Side-chain replacements in a nanobody against a bacterial four-helix bundle protein

The target, a bacterial four-helix bundle protein or one domain of it, has the sequence MTENFQHKELAQGRWFSFDLMEQLGNIGSEVNRAINWKNKSDKQRSTNAFHRALELIYLTVEDKKNRKRLHEILLMREALCDFFVGQNQFKSTDQSWQKYFLQFGYAARRNRL

The starting binder, a 122-residue nanobody, has the sequence QVQLVESGGGSAQPGGSLRLSCAVSGSRFLPQALGWFRQAPGKQRELVARIRALSGETNYADSVKGRFTISRDNGWNTVYLQSNSLKPEDSAVYYCNVVVYRFDSGEYYNYWGQGTQVTVSS

The site is largely helical, taking in target residues around Leu20, His71 to Ala79 and Ser96 to Phe104, with loop residues Lys68, Arg69 and Gln89 to Thr93. Numbering is sequential along each chain and follows no antibody scheme. All structures and binding effects described here come from calculation, and none has been measured.

The first trial puts phenylalanine in place of the binder's Arg28, in CDR1, and the variant's predicted affinity for the target decreases sharply. The arginine lies against the target's Gln89 and Phe90, whereas the phenylalanine finds no lasting partner and the binder shifts position. A rigid ring may be a poor substitute for a long, flexible chain here.

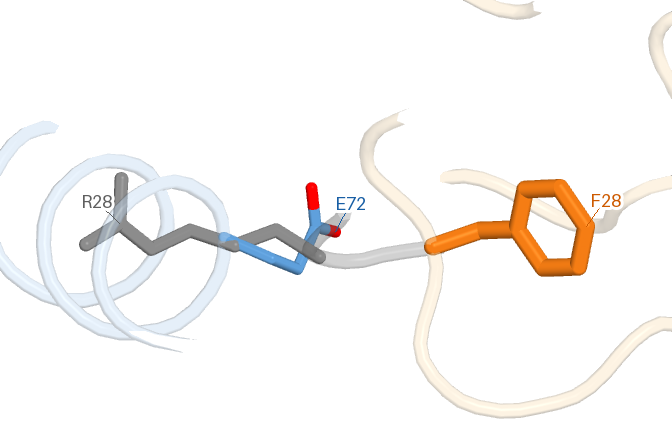
Phenylalanine in place of Arg28 near target Glu72, with the old binder laid onto the new pose; old side chains are gray, new ones orange and target residues blue. The close-ups each come from a single predicted structure, whose polar contacts are dashed; only those that persist from model to model count as bonds in the text.

The binder bearing lysine in place of Arg28 and valine in place of Gly106, in CDR3, is predicted to engage the target far less tightly than the starting design does. Originally, Arg28 meets the target's Gln89 and Phe90, and the Gly106 backbone hydrogen-bonds to target Lys99. The variant cannot be placed reliably, so its contacts are unknown and neither replacement can be singled out.

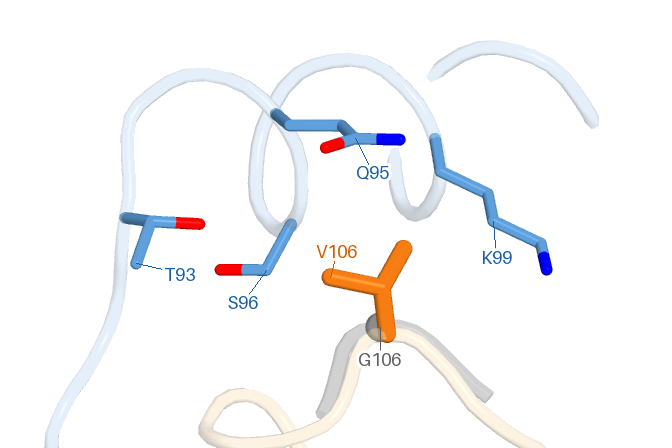
Valine in place of Gly106, with target Thr93, Gln95, Ser96 and Lys99.

Where valine alone is put in place of Arg28, the binder's computed affinity falls steeply. Again no dependable binding arrangement emerges. Valine may be too short to reach the target's Gln89 and Phe90, which this design perhaps relies on to settle in position.

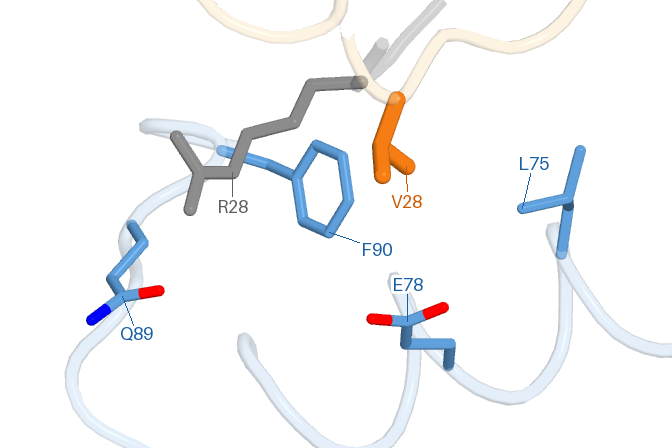
Valine in place of Arg28, with target Leu75, Glu78, Gln89 and Phe90.

The binder with aspartate in place of Leu30, in CDR1, and arginine in place of Gly56, in CDR2, is predicted to underperform the starting design. Leu30 rests against the target's Leu75, Met76 and Tyr100, while aspartate only grazes Leu75 and Tyr100. Arg56 lies along target Lys68 and Arg69, where glycine just brushed Arg69. A charge on a nonpolar patch and a positive group among other positives are both plausible costs, but the trial does not separate them.

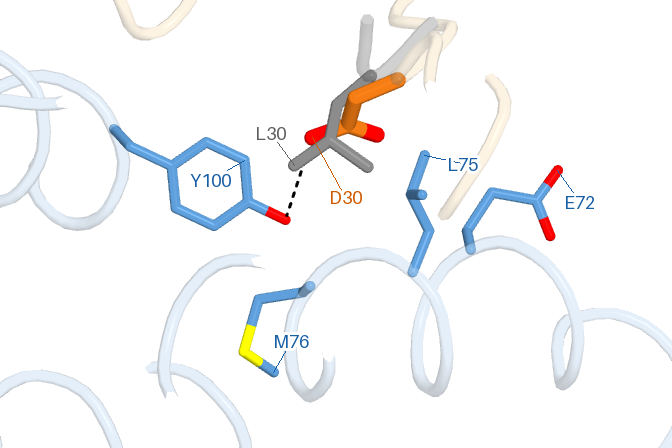
Aspartate in place of Leu30, with target Glu72, Leu75, Met76 and Tyr100.

With isoleucine in place of Leu30, the variant's predicted affinity increases, and it becomes the best design so far. Isoleucine keeps the contacts with the target's Leu75 and Met76 but not that with Tyr100. It preserves the nonpolar character of the position, although the contacts do not explain why it does better than leucine.

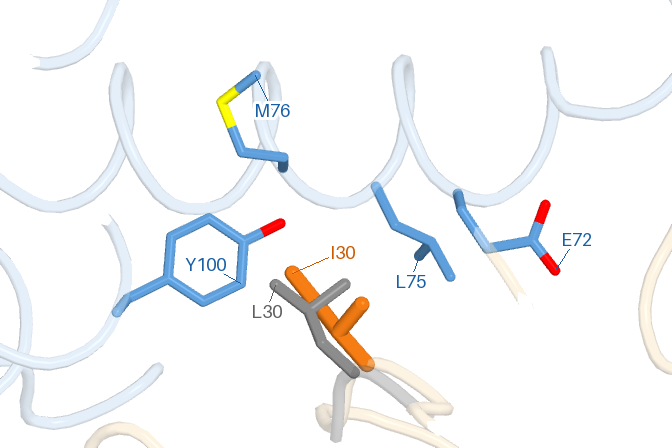
Isoleucine in place of Leu30, with target Glu72, Leu75, Met76 and Tyr100.

With Ile30 carried forward, the binder bearing phenylalanine in place of Arg28 is expected to engage the target much less tightly than the best design so far does. Arginine sits against target Phe90 in this background. Two aromatic rings could in principle stack, but the variant yields no trustworthy placement on the target.

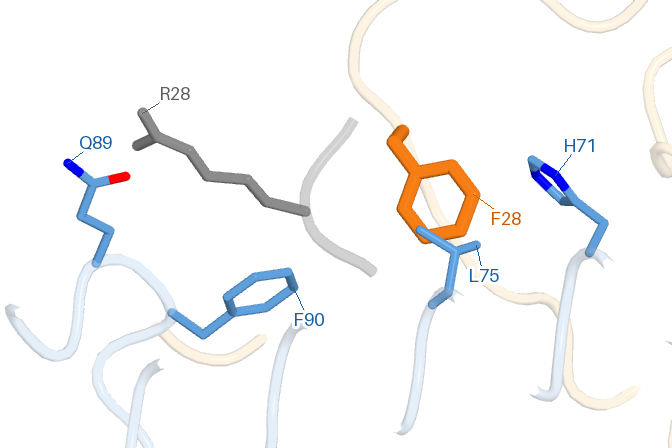
Phenylalanine in place of Arg28, with the variant laid onto the earlier design's pose and target His71, Leu75, Gln89 and Phe90 drawn.

Where tyrosine is put in place of Phe29 and leucine in place of Gln32, both in CDR1, the binder's modelled affinity slips. Phe29 skims the target's Leu75 and Phe90, and tyrosine skims only Leu75. Gln32 hydrogen-bonds to target Gln103, which the nonpolar leucine can merely brush. That lost bond is a likely contributor, though neither replacement is tested alone.

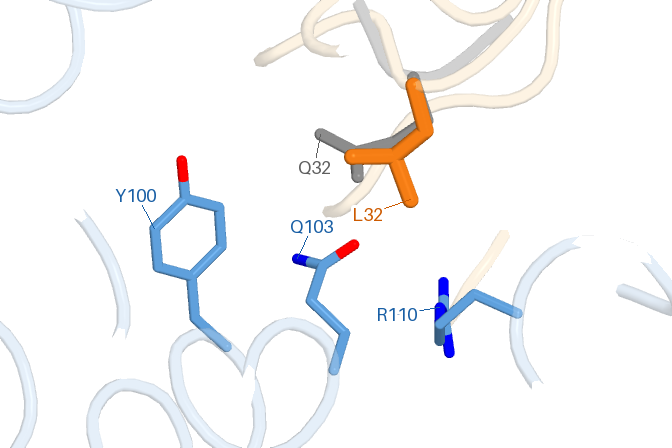
Leucine in place of Gln32, with target Tyr100, Gln103 and Arg110.

The binder with phenylalanine in place of Leu54, in CDR2, is predicted to outbind the best design so far, and succeeds it. Leucine contacts the target's Leu20, Glu72 and Phe104, with a backbone hydrogen bond to Arg69. Phenylalanine keeps these, reaches target Leu24, Ile73 and Tyr100, and adds a backbone hydrogen bond to Glu72. The larger ring probably fills this mostly hydrophobic pocket more completely.

The surroundings also adjust. The binder's framework residues Arg72, Gly75 and Trp76 gain hydrogen bonds to the target's Lys68 backbone, His71 and Glu72, respectively. Binder Ile30, Ser55 and Asn74 lose their respective contacts with target Met76, Met21 and Lys68.

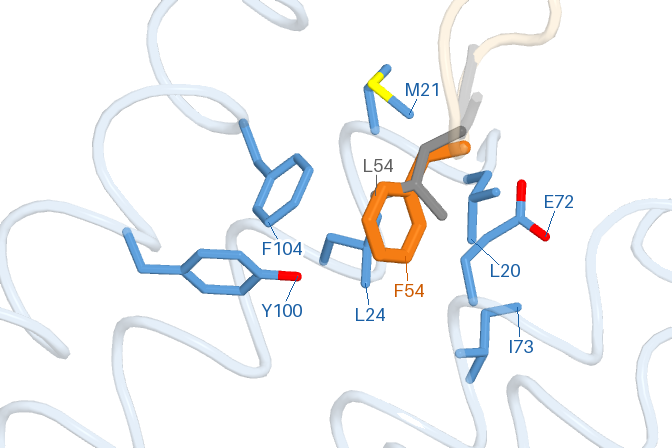
Phenylalanine in place of Leu54, with target Leu20, Met21, Leu24, Glu72, Ile73, Tyr100 and Phe104.

With proline in place of Arg28 and serine in place of the binder's Asp104, in CDR3, the variant's predicted affinity decreases greatly. Arginine here hydrogen-bonds to target Gln89 and leans on Phe90, while proline only grazes Leu75. Serine still touches target Lys91 but lacks the aspartate's complementary charge. The backbone hydrogen bonds from binder Phe54 to target Glu72 and from binder Gly75 to target His71 also disappear. Either replacement, or their combination, could be responsible.

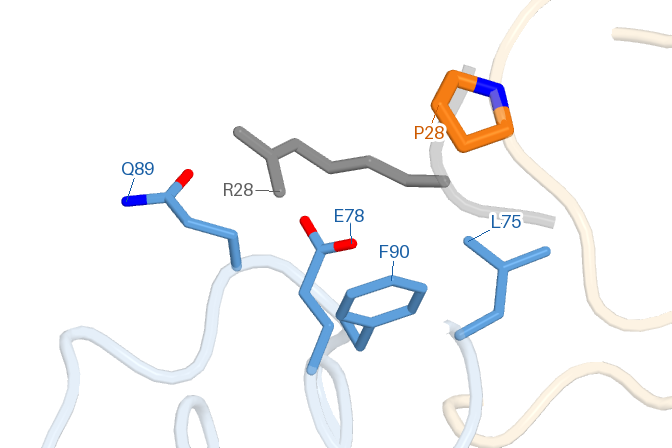
Proline in place of Arg28, with target Leu75, Glu78, Gln89 and Phe90.

The binder bearing phenylalanine in place of Tyr108, in CDR3, is predicted to engage the target about as tightly as the best design so far does, and is not kept. Tyrosine only brushes target Gln103, and phenylalanine has no persistent contact, while binder Ile30 regains target Met76. The hydroxyl at this peripheral position appears to contribute little.

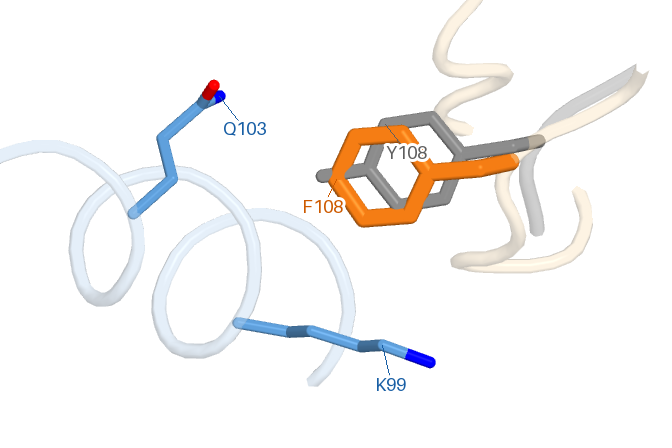
Phenylalanine in place of Tyr108, with target Lys99 and Gln103.

Where phenylalanine is put in place of Arg28 in the design carrying Ile30 and Phe54, computed affinity drops sharply. The hydrogen bond to target Gln89 and the contact with Phe90 vanish, and the ring lies against target His71 instead. This suggests that an aromatic group here encourages a different, poorer fit.

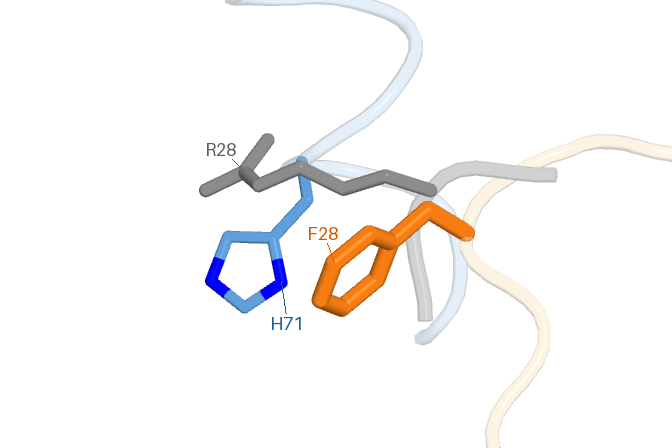
Phenylalanine in place of Arg28 beside target His71, with the old binder laid onto the new pose.

The binder with aspartate in place of Gly56 and tryptophan in place of Tyr101, in CDR3, is expected to outbind the best design so far, and both replacements are carried forward. Aspartate lies against target Arg69, which glycine scarcely reached. Tryptophan keeps the tyrosine's contacts with the target's Ser96, Lys99 and Tyr100 but gives up its hydrogen bond to the Ser96 backbone. Binder Asn74 also regains target Lys68. The broader ring, the added contact at position 56, or both may account for the gain.

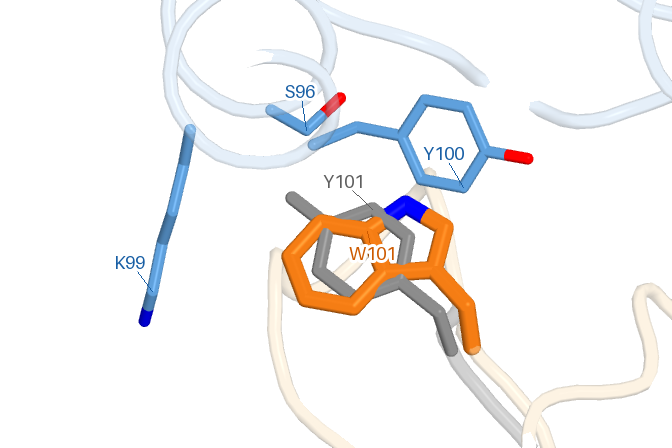
Tryptophan in place of Tyr101, with target Ser96, Lys99 and Tyr100.

With asparagine in place of Asp56, the variant's predicted affinity is roughly maintained, and aspartate stays. Both side chains rest against target Arg69, and binder Arg28 picks up a contact with target Leu75. Since the neutral amide serves about as well, a negative charge seems unnecessary here.

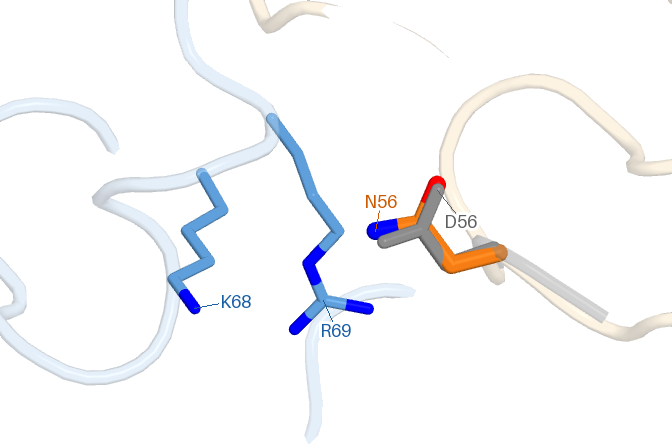
Asparagine in place of Asp56, with target Lys68 and Arg69.

The binder bearing proline alone in place of Arg28 is predicted to engage the target about as tightly as the best design so far does, and is not adopted. Arginine now forms a salt bridge with target Glu78, hydrogen-bonds to Gln89 and touches Phe90. Proline makes no stable contact, although binder Pro31 gains one with target Glu72. The contacts do not explain this tolerance. It casts suspicion on Ser104 in the earlier paired trial, but that binder lacked Asp56 and Trp101, so the comparison is inconclusive.

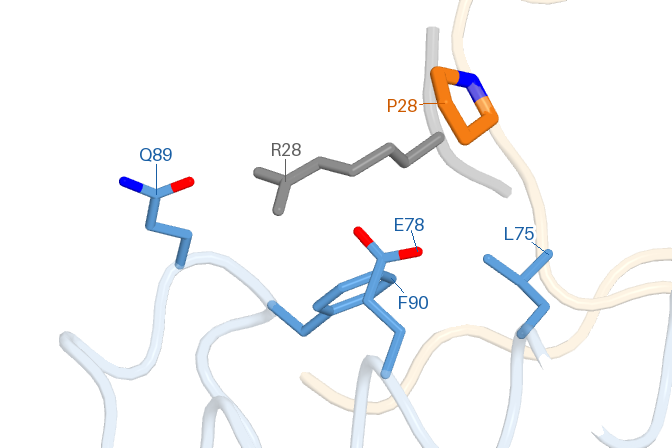
Proline in place of Arg28, with target Leu75, Glu78, Gln89 and Phe90.

Where glycine is put in place of Ser55, in CDR2, the binder's modelled affinity slips. Serine sits against target Met21, while glycine makes only glancing contact with Met21 and Arg69. Further away, binder Arg28 loses its salt bridge to target Glu78, and binder Ile30 loses target Phe90. Removing the side chain may both reduce contact and loosen the loop carrying Phe54.

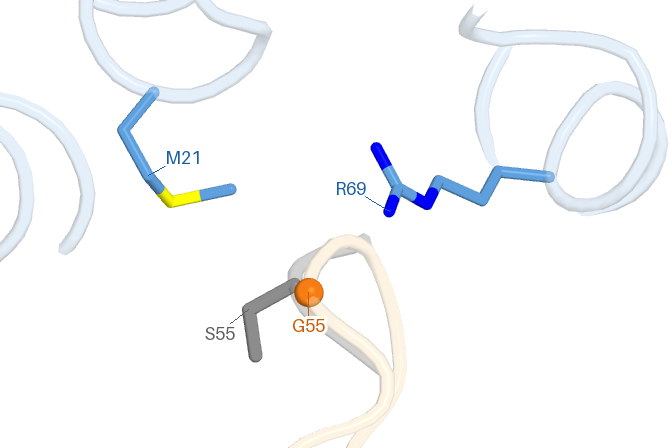
Glycine in place of Ser55, with target Met21 and Arg69.

The binder with isoleucine in place of both Ser55 and Phe103, the latter in CDR3, is predicted to underperform the best design so far by a wide margin. Ile55 still meets target Met21. Phe103 nestles among the target's Ala79, Ser92, Ser96, Trp97 and Tyr100, with a backbone hydrogen bond to Ser96, whereas Ile103 reaches only Ala79 and Phe90. Binder Asp56 gains a salt bridge to target Arg69, and binder Ile30 trades target Phe90 for Met76, but binder Arg28 and Phe54 lose target Glu78 and Ile73, respectively. Loss of the aromatic ring is the likelier cause, though it is not isolated.

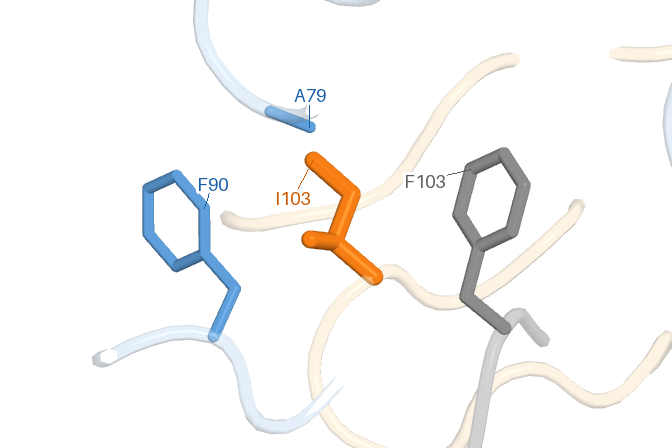
Isoleucine in place of Phe103, with the old binder laid onto the new pose and target Ala79 and Phe90 drawn.

The best design overall carries Ile30, Phe54, Asp56 and Trp101. It has a confidently modelled interface and is predicted to bind far better than the starting nanobody. Its sequence is QVQLVESGGGSAQPGGSLRLSCAVSGSRFIPQALGWFRQAPGKQRELVARIRAFSDETNYADSVKGRFTISRDNGWNTVYLQSNSLKPEDSAVYYCNVVVWRFDSGEYYNYWGQGTQVTVSS

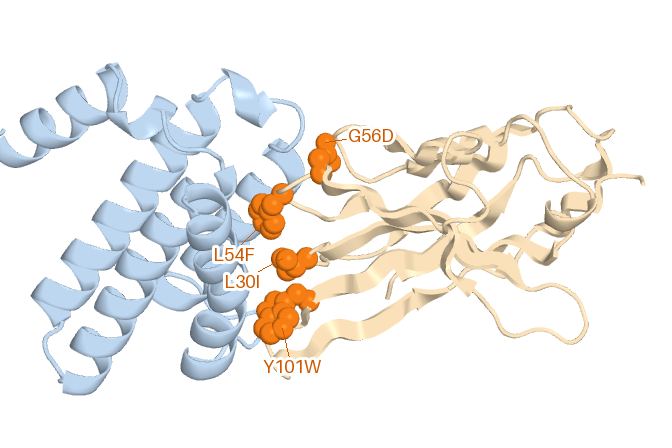
The final complex, with the target pale blue, the binder pale orange and side chains that differ from the start as orange spheres.

Against this target, the predictions favor aromatic side chains in two largely hydrophobic pockets: binder Phe54 among the target's Leu20, Leu24, Ile73, Tyr100 and Phe104, and, on less direct evidence, binder Phe103 beside target Ala79 and Trp97. They also favor isoleucine at binder position 30, against target Leu75, and serine over glycine at 55. Tryptophan at 101 and aspartate at 56 are supported only as a pair, and asparagine serves about as well at 56.

Around this core, the favored design keeps polar contacts from binder Gln32 to target Gln103, from binder Arg72 and Trp76 to target Glu72, and from binder Gly106 and Glu107 to target Lys99. Arginine is the safest choice at binder position 28, facing target Glu78, Gln89 and Phe90. The predictions argue against phenylalanine or valine there, and proline is tolerated only as a lone change to the final design. Lys28, Asp30, Leu32, Arg56, Ile103, Ser104 and Val106 in the binder also warrant caution, although each appears only alongside another replacement.